Student: What stands out at this site is a tryptophan, the only one in the whole target, on a helix next to several nonpolar residues. The target is FliS, the flagellar export chaperone from an unclassified Desulfotomaculum, and the binder is a small helical protein. These are the two chains.

Target: MVKEQITSYAQNKVTTAPPEKLVLMLYEEALNFIAQAKQALEAGNLAKTNYFLGCSQKILNELRASLNFEAGEIAFNLERIYEYLNFRLMQANVKKDAKVLTEVVELLTEIKGAWAKSACKLSS

Starting binder: DDEDVRIVAAARETGRLSTPREARALARVIRRQAEPLSREELAAVGAKPIRRLRRFVERVFGLR

Predicted structure:
């Protein structure tokens, strides 16, 4: 198994992170997977494109599963945008369309800003 | 703004977002809704339950 190649500092960061930082870490990793998918697509590597887009979609699915609909309308709006992003990632993969990936990156970055602004303000 | 709220409301009646314009409007609505929230309130919106979320993050980063 390979998981212990990760340093102990990374383990401590995740183990002690408050909830909103965990969400930010997932946004950042989803963006990283999409960037890798875009590079793979531009290089004509469809297997890597599929793999990285799948990784990003798994993250979006977990973010959706973590929503608390008793917390208000914002949770429903987040569910809707996560569903849209998953749909667009699927379309980008089917159509091999990097412009759709750029749209997904822009949207996800916009929403990340909502989490990062509050988390950065409070945790920095 | 009111226009973004109207765009989102109209898209909700059709049951899904279908255009980038609708998605951008929704993203702006989400940001405005999140702006006054504390970190605890944001966690309550989108990081429940924290134990399951943390385990998933650990798997993503190869820690467990």
């Amino acid at each position: 198994m390979v998981k212990e190649q990760i340093t102990s500092y990374a383990q401590n960061k995740v183990t002690t992170a408050p909830p909103e930082k965990l969400v930010l870490m997932l946004y950042e990793e989803a963006l990283n997977f999409i960037a890798q998918a875009k590079q793979a697509l531009e290089a004509g590597n469809l297997a890597k494109t599929n793999y990285f887009l799948g990784c990003s979609q798994k993250i979006l699915n977990e973010l959706r599963a973590s929503l608390n609909f008793e917390a208000g309308e914002i949770a429903f709006n987040l569910e809707r945008i996560y569903e849209y992003l998953n749909f667009r990632l699927m379309q980008a993969n089917v159509k091999k369309d990097a412009k759709v990936l750029t749209e997904v990156v822009e949207l996800l970055t916009e929403i990340k800003g909502a989490w990062a602004k509050s988390a950065c303000k409070l945790s920095s | 703004d009111d226009e973004d709220v109207r765009i989102v409301a109209a898209a909700r009646e059709t049951g899904r977002l279908s255009t980038p314009r609708e998605a951008r409007a929704l993203a702006r609505v989400i940001r405005r809704q999140a702006e006054p929230l504390s970190r605890e309130e944001l966690a309550a919106v989108g990081a429940k339950p924290i134990r399951r979320l943390r385990r998933f993050v650990e798997r993503v980063f190869g820690l467990r």

Tutor: That tryptophan is W115. The starting binder's L42 lies against it, while V45 sits nearby over the target's A71, I74 and A75. Farther along, the target offers Y84 and R80, and its acidic residues include E73 and E110. Keep one caution in mind: the complexes are models, and every verdict on binding is a prediction computed from them, not a measurement.

Student: The first mutant carries A47W and V60I. A47, in a loop, touches the target's P19, and V60, on helix 4, lies against its E29. What is the predicted consequence for binding?

Tutor: Decline, so the starting binder remains the best design so far. W47 pairs backbone to backbone with the target's S66 but loses P19, while I60 keeps E29 and adds I59. Perhaps the large indole finds no good seat where a small alanine fitted, though the two mutations can't be separated.

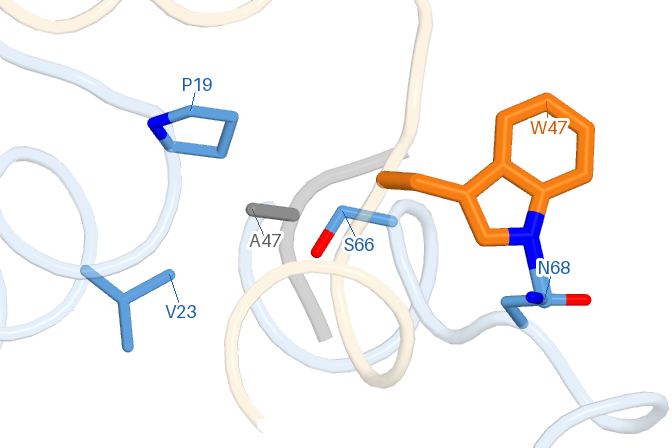
A47W in close-up, with the old side chain in gray, the new one in orange and the target's P19, V23, S66 and N68 in blue. Here and below, any dashes link polar atoms that lie close in one sampled model; the description keeps to bonds found in a majority of the models.

Student: Next come R39E and R64N. R39, on helix 3, rests against the target's E20 and L122. R64, near the binder's end, only brushes K3. Is this mutant predicted to improve or worsen binding?

Tutor: Neither; it is predicted to be about neutral, and the best design so far doesn't change. E39 still touches the target's E20, now with like charges close together, and swaps L122 for S118. N64 has no lasting contact. New hydrogen bonds from the backbone of the binder's E35 and L37 to the target's K117 may offset the charge clash.

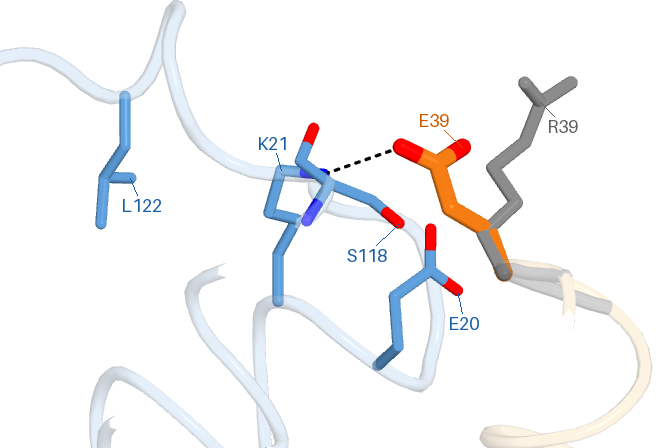
R39E beside the target's E20, K21, S118 and L122.

Student: Then R31Q with V57L. R31, on helix 2, forms a salt bridge with the target's E110 and also touches A114. V57, on helix 4, sits among V14, L22 and L26. Does the pair compromise predicted recognition?

Tutor: Yes, recognition is predicted to suffer, and the starting binder stays in front. L57 keeps all of V57's neighbors and adds the target's M25, but Q31 only grazes E110 and A114. An uncharged glutamine can't replace the salt bridge, which is the likelier cost, though this mutant doesn't isolate it.

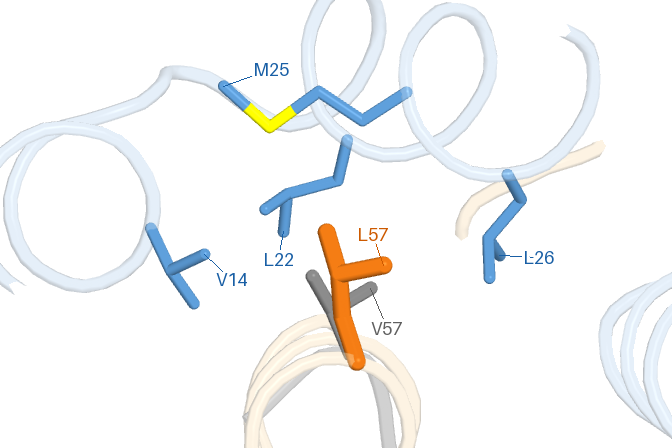
V57L among the target's V14, L22, M25 and L26.

Student: Now S18P and V45L. S18, in the loop before helix 2, hardly reaches the target's Y84. V45, on helix 3, pairs through its backbone with N68 and covers A71, I74 and A75. Does this mutant still hold on as well as before?

Tutor: Yes, and better, according to the prediction; it becomes the best design so far. L45 keeps every V45 contact and extends to the target's L78 and W115, while P18 now lies against Y84. The longer nonpolar side chain probably suits this greasy patch, but the proline may share the credit.

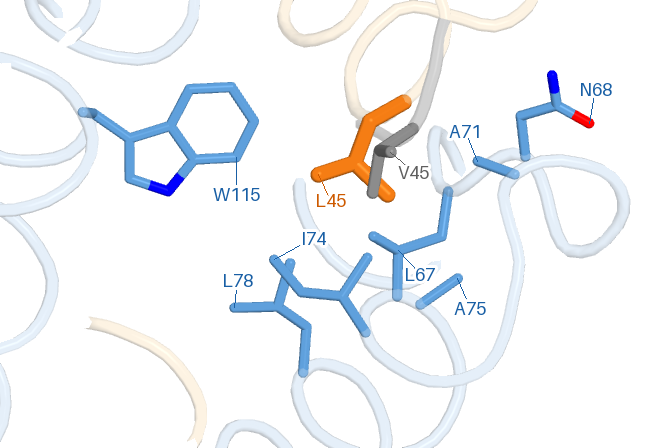
V45L facing the target's L67, N68, A71, I74, A75, L78 and W115.

Student: On that background, R12K and R54W. R12, on helix 1, forms a salt bridge with the target's E73 and lies along R80 despite the like charge. R54, on helix 4, hydrogen-bonds to the backbone of V14 and A17 and touches L22. A verdict on the expected effect?

Tutor: Decline, so the S18P and V45L design is kept. K12 stays by the target's R80 without the salt bridge to E73. W54 still covers L22 but makes no hydrogen bond to the target. Losing these polar contacts is a plausible reason, with the blame unassigned between the two positions.

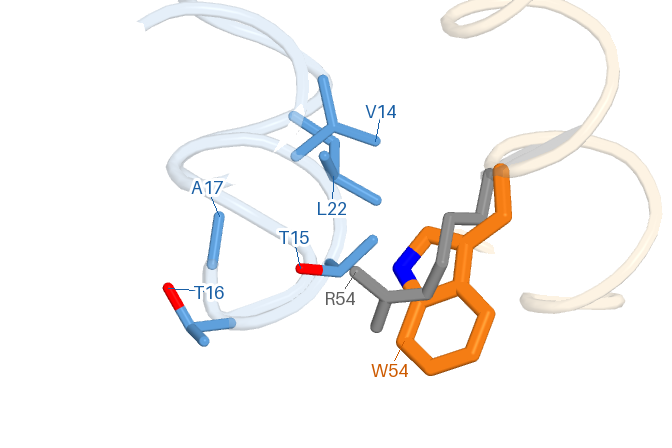
R54W near the target's V14, T15, T16, A17 and L22.

Student: Q33D and A34N sit side by side on helix 2. Q33 hydrogen-bonds to the target's N77 and touches I74, and A34 rests on A114. Is binding predicted to improve or worsen?

Tutor: It worsens, and by a large margin in the prediction; the best design so far is unchanged. D33 loses both N77 and I74, keeping only a backbone hydrogen bond to the target's K117, and N34 has no steady contact. Putting a charge and a polar group beside nonpolar residues probably hurts, but the pair can't be split.

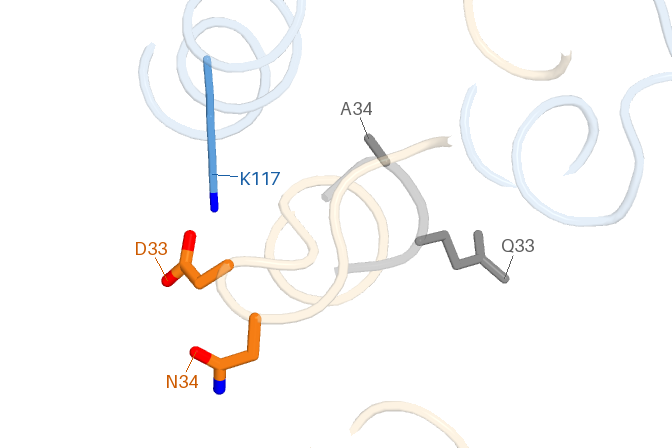
Q33D and A34N near the target's K117, with the old binder laid onto the new pose.

Student: L42V comes with R52N. L42, on helix 3, lies against the target's W115, and R52, on helix 4, forms a salt bridge with E62. Does this compromise modelled recognition?

Tutor: No, recognition is predicted to be about the same, and the best design so far stays. V42 keeps W115 and adds the target's S118, while N52 merely skims E62. Valine is still nonpolar, which may be enough beside the tryptophan; the lost salt bridge seems to cost little here, or is offset elsewhere.

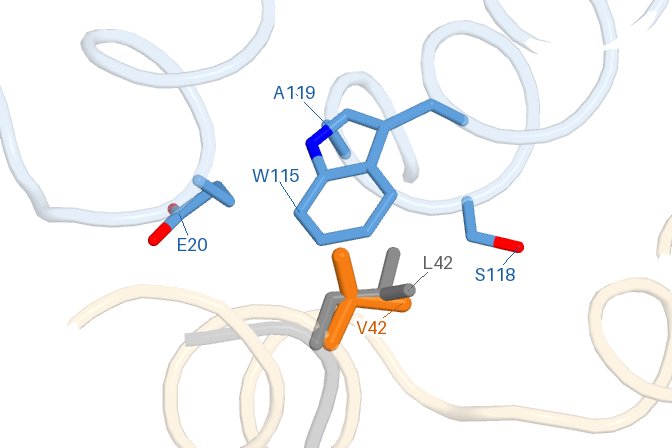
L42V beside the target's E20, W115, S118 and A119.

Student: What about A11S with A34I? A11, on helix 1, has no lasting contact in the current model, and A34, on helix 2, touches only the target's A114. Does the mutant hold on as well as before?

Tutor: Yes, and better, by prediction, so it takes over as the best design so far. I34 covers the target's I74, A114 and W115, and S11 hydrogen-bonds to R80 through both its side chain and its backbone. A larger nonpolar group among nonpolar neighbors probably helps, but S11 may contribute too.

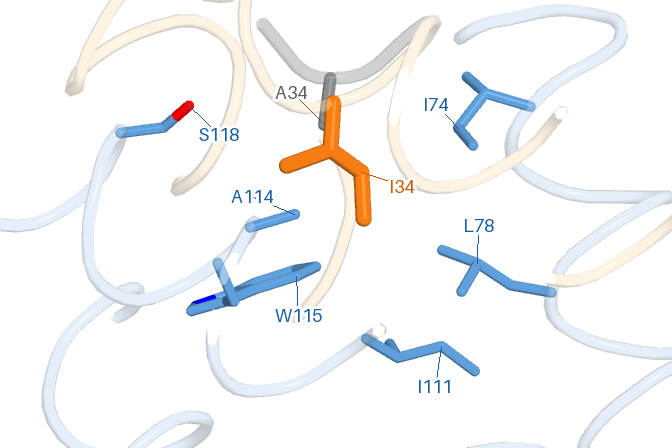
A34I among the target's I74, L78, I111, A114, W115 and S118.

Student: Starting from that design, A44L and F61M. A44, on helix 3, hydrogen-bonds through its backbone to the target's N68. F61, on helix 4, lies over M25 and E29. What is the predicted consequence?

Tutor: None, or close to it, so the A11S and A34I design is kept. L44 retains the backbone bond to N68, which doesn't depend on the side chain. M61 leaves M25 and E29 for the target's V14. Methionine is also nonpolar, which may explain the tolerance.

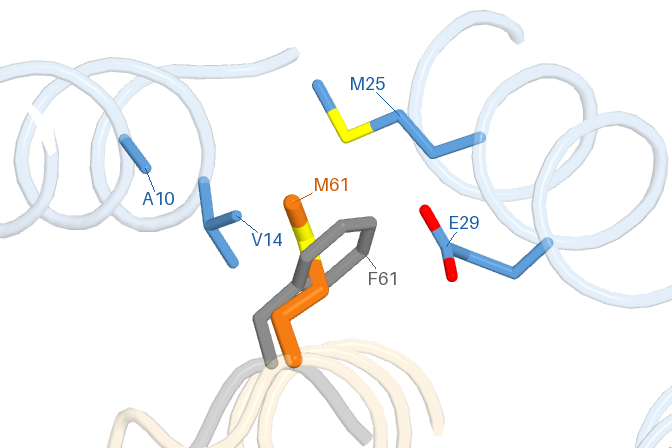
F61M near the target's A10, V14, M25 and E29.

Student: A23Y and V60K are next. A23, on helix 2, sits against the target's Y84, and V60, on helix 4, against E29. Better or worse, by prediction?

Tutor: Worse, and far worse in the prediction; the best design so far stands. Y23 touches both I81 and Y84, while K60 gives up E29 and just grazes F33, C55 and I59. The binder's S11 and R16 also lose their backbone hydrogen bonds to the target's R80. Tyrosine's bulk may disturb its surroundings, but the contacts don't fully explain so large a drop.

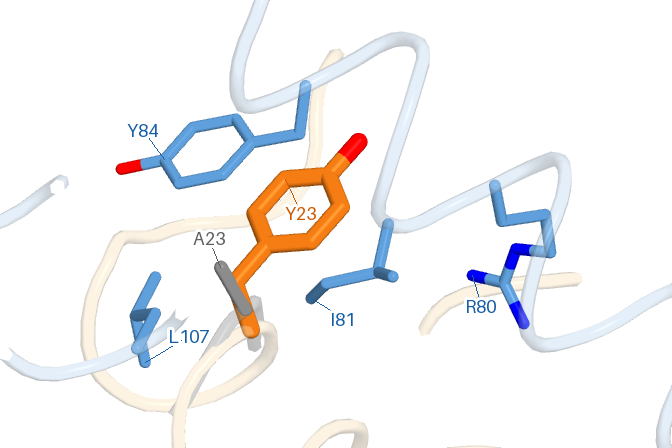
A23Y beside the target's R80, I81, Y84 and L107.

Student: Position 47 returns in A47S with E58R. A47 touches the target's P19 and pairs through its backbone with S66. E58, on helix 4, lightly meets V14 and T15. Is recognition expected to be compromised?

Tutor: No, it is predicted to be essentially unaffected, and the best design so far remains. S47 keeps both P19 and S66, and R58 gains a hydrogen bond to the target's T15. Serine is nearly as small as alanine, so it probably fits the same space.

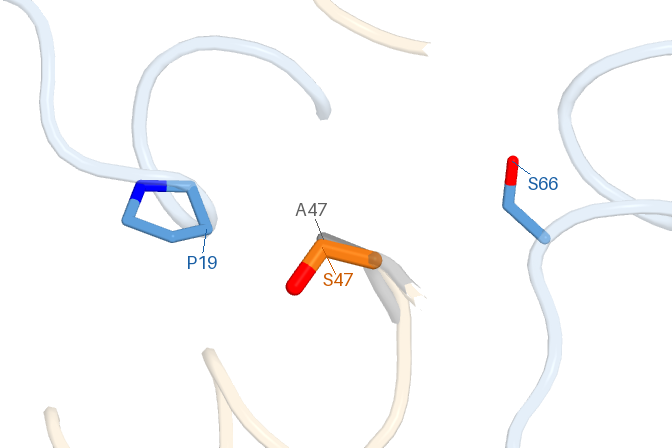
A47S beside the target's P19 and S66.

Student: Then R28N and E35Y, both on helix 2. R28 just reaches the target's E110. E35 forms a salt bridge with K117, touches A114 and hydrogen-bonds through its backbone to K121. Does the mutant hold on as well?

Tutor: Yes, about as well, by prediction, with no change of best design. N28 still only skims E110. Y35 loses the salt bridge and A114 but stays against the target's K117, with backbone hydrogen bonds to S118 and K121. The aromatic ring's contact with K117 may make up for the lost charge pair.

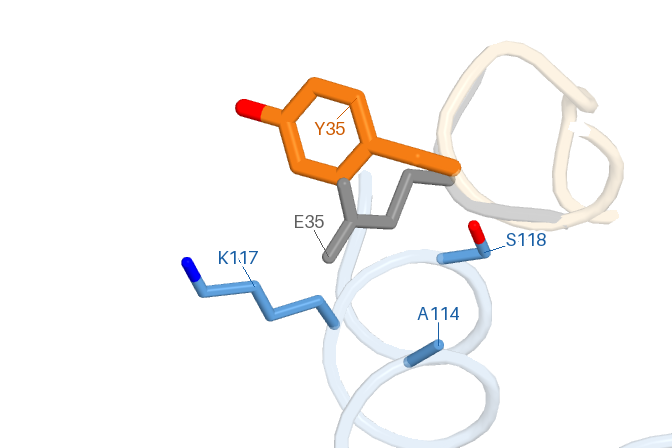
E35Y near the target's A114, K117 and S118.

Student: R39H and L45M both fall on helix 3. R39 touches the target's A119 and K121, and its side chain hydrogen-bonds to the backbone of K121. L45 pairs with N68 and covers A71, I74, A75, L78 and W115. One word again?

Tutor: Decline, as predicted, and the best design so far is retained. M45 keeps N68, A71, I74 and W115 but loses the target's A75 and L78. H39 touches E20 and A119, without the bond to K121. Methionine, though nonpolar, seems to fill the patch less completely than leucine, but H39 could also be responsible.

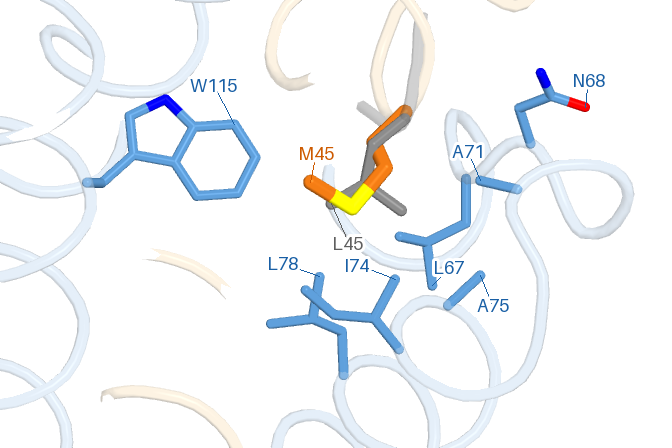
L45M facing the target's L67, N68, A71, I74, A75, L78 and W115.

Student: A43F joins L45V, which restores the original valine at 45. A43, on helix 3, rests on the target's P19 and E20; L45 has the contacts just described. Improve or worsen?

Tutor: Worsen, by prediction, so leucine stays at 45 in the best design so far. V45 again misses the target's A75 and L78, and F43 keeps P19 but not E20. The shorter side chain probably leaves the patch less filled, although the bulky F43 may add to the cost.

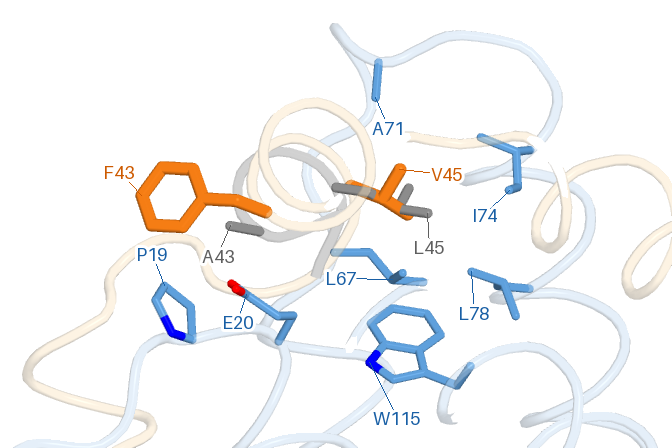
L45V and A43F with the target's P19, E20, L67, A71, I74, L78 and W115.

Student: L42I and L63I only change the shape of a nonpolar side chain. L42 touches the target's E20, W115, S118 and A119, and L63, near the binder's end, touches Q11 and V14. Does that compromise predicted recognition?

Tutor: No, it is predicted to be about the same, and the best design so far carries on. I42 and I63 keep all of those contacts. Isoleucine matches leucine in size and nonpolar character, which probably accounts for the even result.

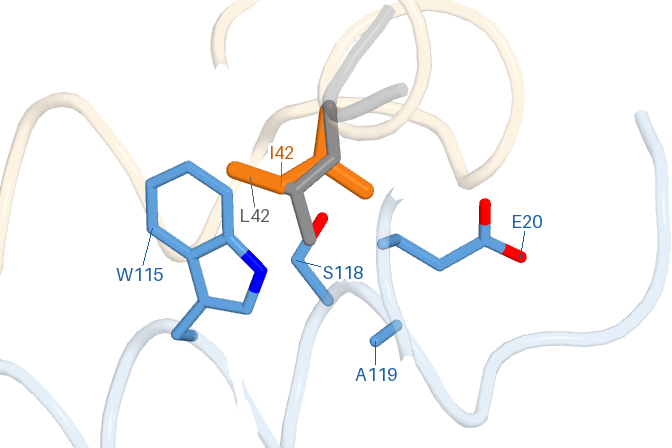
L42I beside the target's E20, W115, S118 and A119.

Student: L17Y and L45Q, then. L17, in the loop, rests on the target's E83 and F87, and L45 still covers its nonpolar patch. Does this one hold on as well?

Tutor: No, it is predicted to hold on less well, and the best design so far is unchanged. Y17 keeps E83 and F87. Q45 retains the backbone pairing with N68 and gains a side-chain hydrogen bond to the backbone of A71, but of the target's nonpolar patch it still covers only I74. A polar group probably fits poorly there.

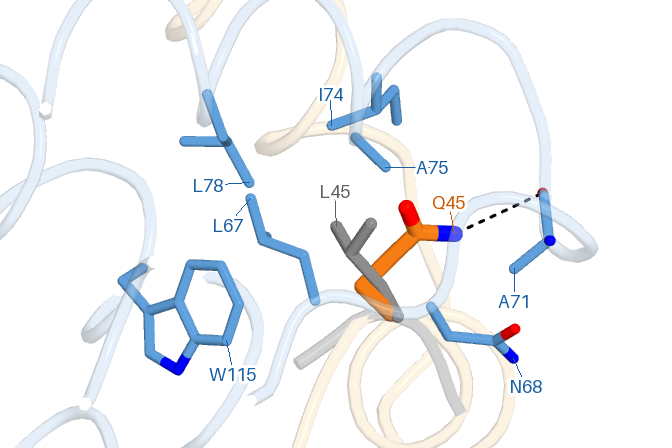
L45Q facing the target's L67, N68, A71, I74, A75, L78 and W115.

Student: R54F and L63Q both sit toward the binder's end. R54 hydrogen-bonds to the backbone of the target's V14, T15 and A17 and lies against T15 and L22; L63 touches Q11 and V14. One word?

Tutor: Decline, again a prediction, and the best design so far holds. F54 touches only the target's Q11, and Q63 has no steady contact. Phenylalanine can't form the arginine's side-chain hydrogen bonds, a likely part of the loss, but Q63 gives up nonpolar contact as well.

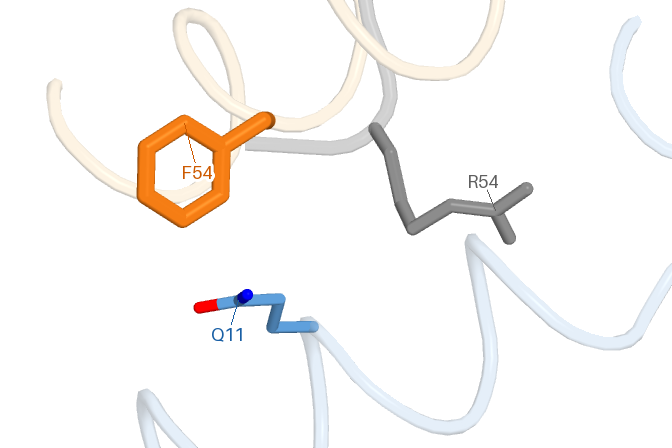
R54F near the target's Q11, with the old binder laid onto the new pose.

Student: G46W comes with V60T. G46, on helix 3, skims the target's V23, S66 and W115, and V60 rests on E29. Does binding improve or worsen in the prediction?

Tutor: It worsens, so the best design so far is still the one with A11S and A34I. W46 gains broad contact with the target's P19, V23, L63, S66, L67 and W115, and T60 touches E29 and I59. Yet the binder's I30 and I34 both lose I74. The bulky ring may crowd its neighbors, so added contact alone needn't help.

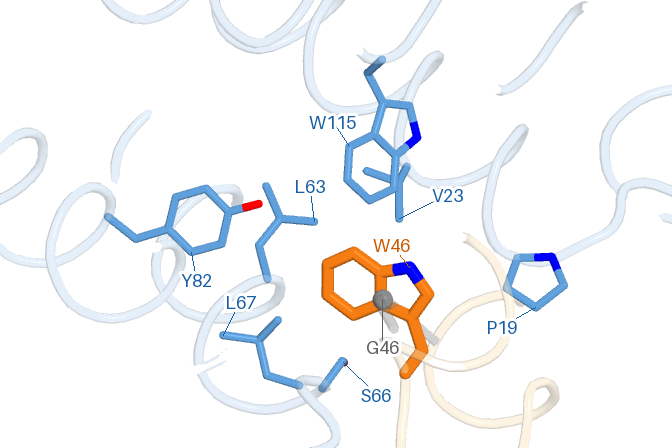
G46W among the target's P19, V23, L63, S66, L67, Y82 and W115.

Student: So which design is the overall best?

Tutor: The one carrying S18P, V45L, A11S and A34I together, predicted to be far better than the starting binder.

Final binder: DDEDVRIVAASRETGRLPTPREARALARVIRRQIEPLSREELAALGAKPIRRLRRFVERVFGLR

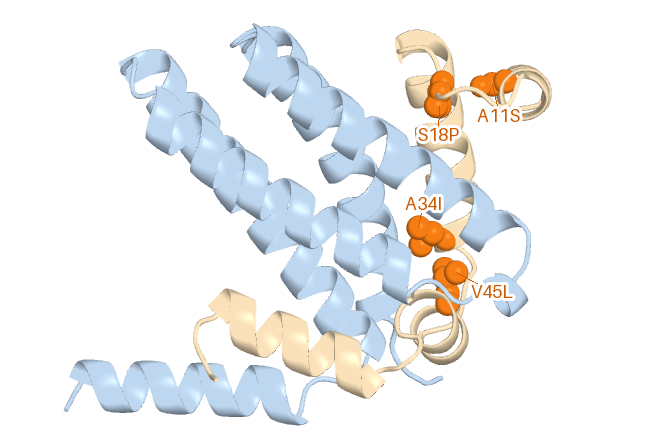
The whole final complex, with the target in pale blue, the binder in pale orange and the side chains that differ from the start as orange spheres.

Student: What does this target want from a binder?

Tutor: The predictions favor a well-filled nonpolar center. At 45, leucine is preferred: valine, methionine and glutamine all came with declines, though each had a partner mutation. At 34, isoleucine suits the space between the target's I74, A114 and W115, while asparagine appeared in a far worse mutant. Position 42 needs a nonpolar side chain beside W115, but leucine, valine and isoleucine all seem acceptable.

Student: And the polar positions?

Tutor: Keep R54, whose side chain reaches the target's backbone at V14, T15 and A17; both aromatic replacements came with declines. Q33, bonded to N77, is worth keeping, as is R12, with less certainty. R31 suits the acidic E110, but that salt bridge also vanished in the neutral E35Y mutant, so it may not be essential. S11 is a reasonable partner for R80, though its own share of the gain is unknown.

Student: What should a designer avoid?

Tutor: Avoid large aromatics at the small positions 23, 43, 46 and 47; serine at 47 is tolerated. Avoid polar or charged groups facing the nonpolar patch. Leave V60 alone, since isoleucine, lysine and threonine all came with declines, though never by themselves. These are the preferences of a model, and whether any of these designs really binds remains unknown.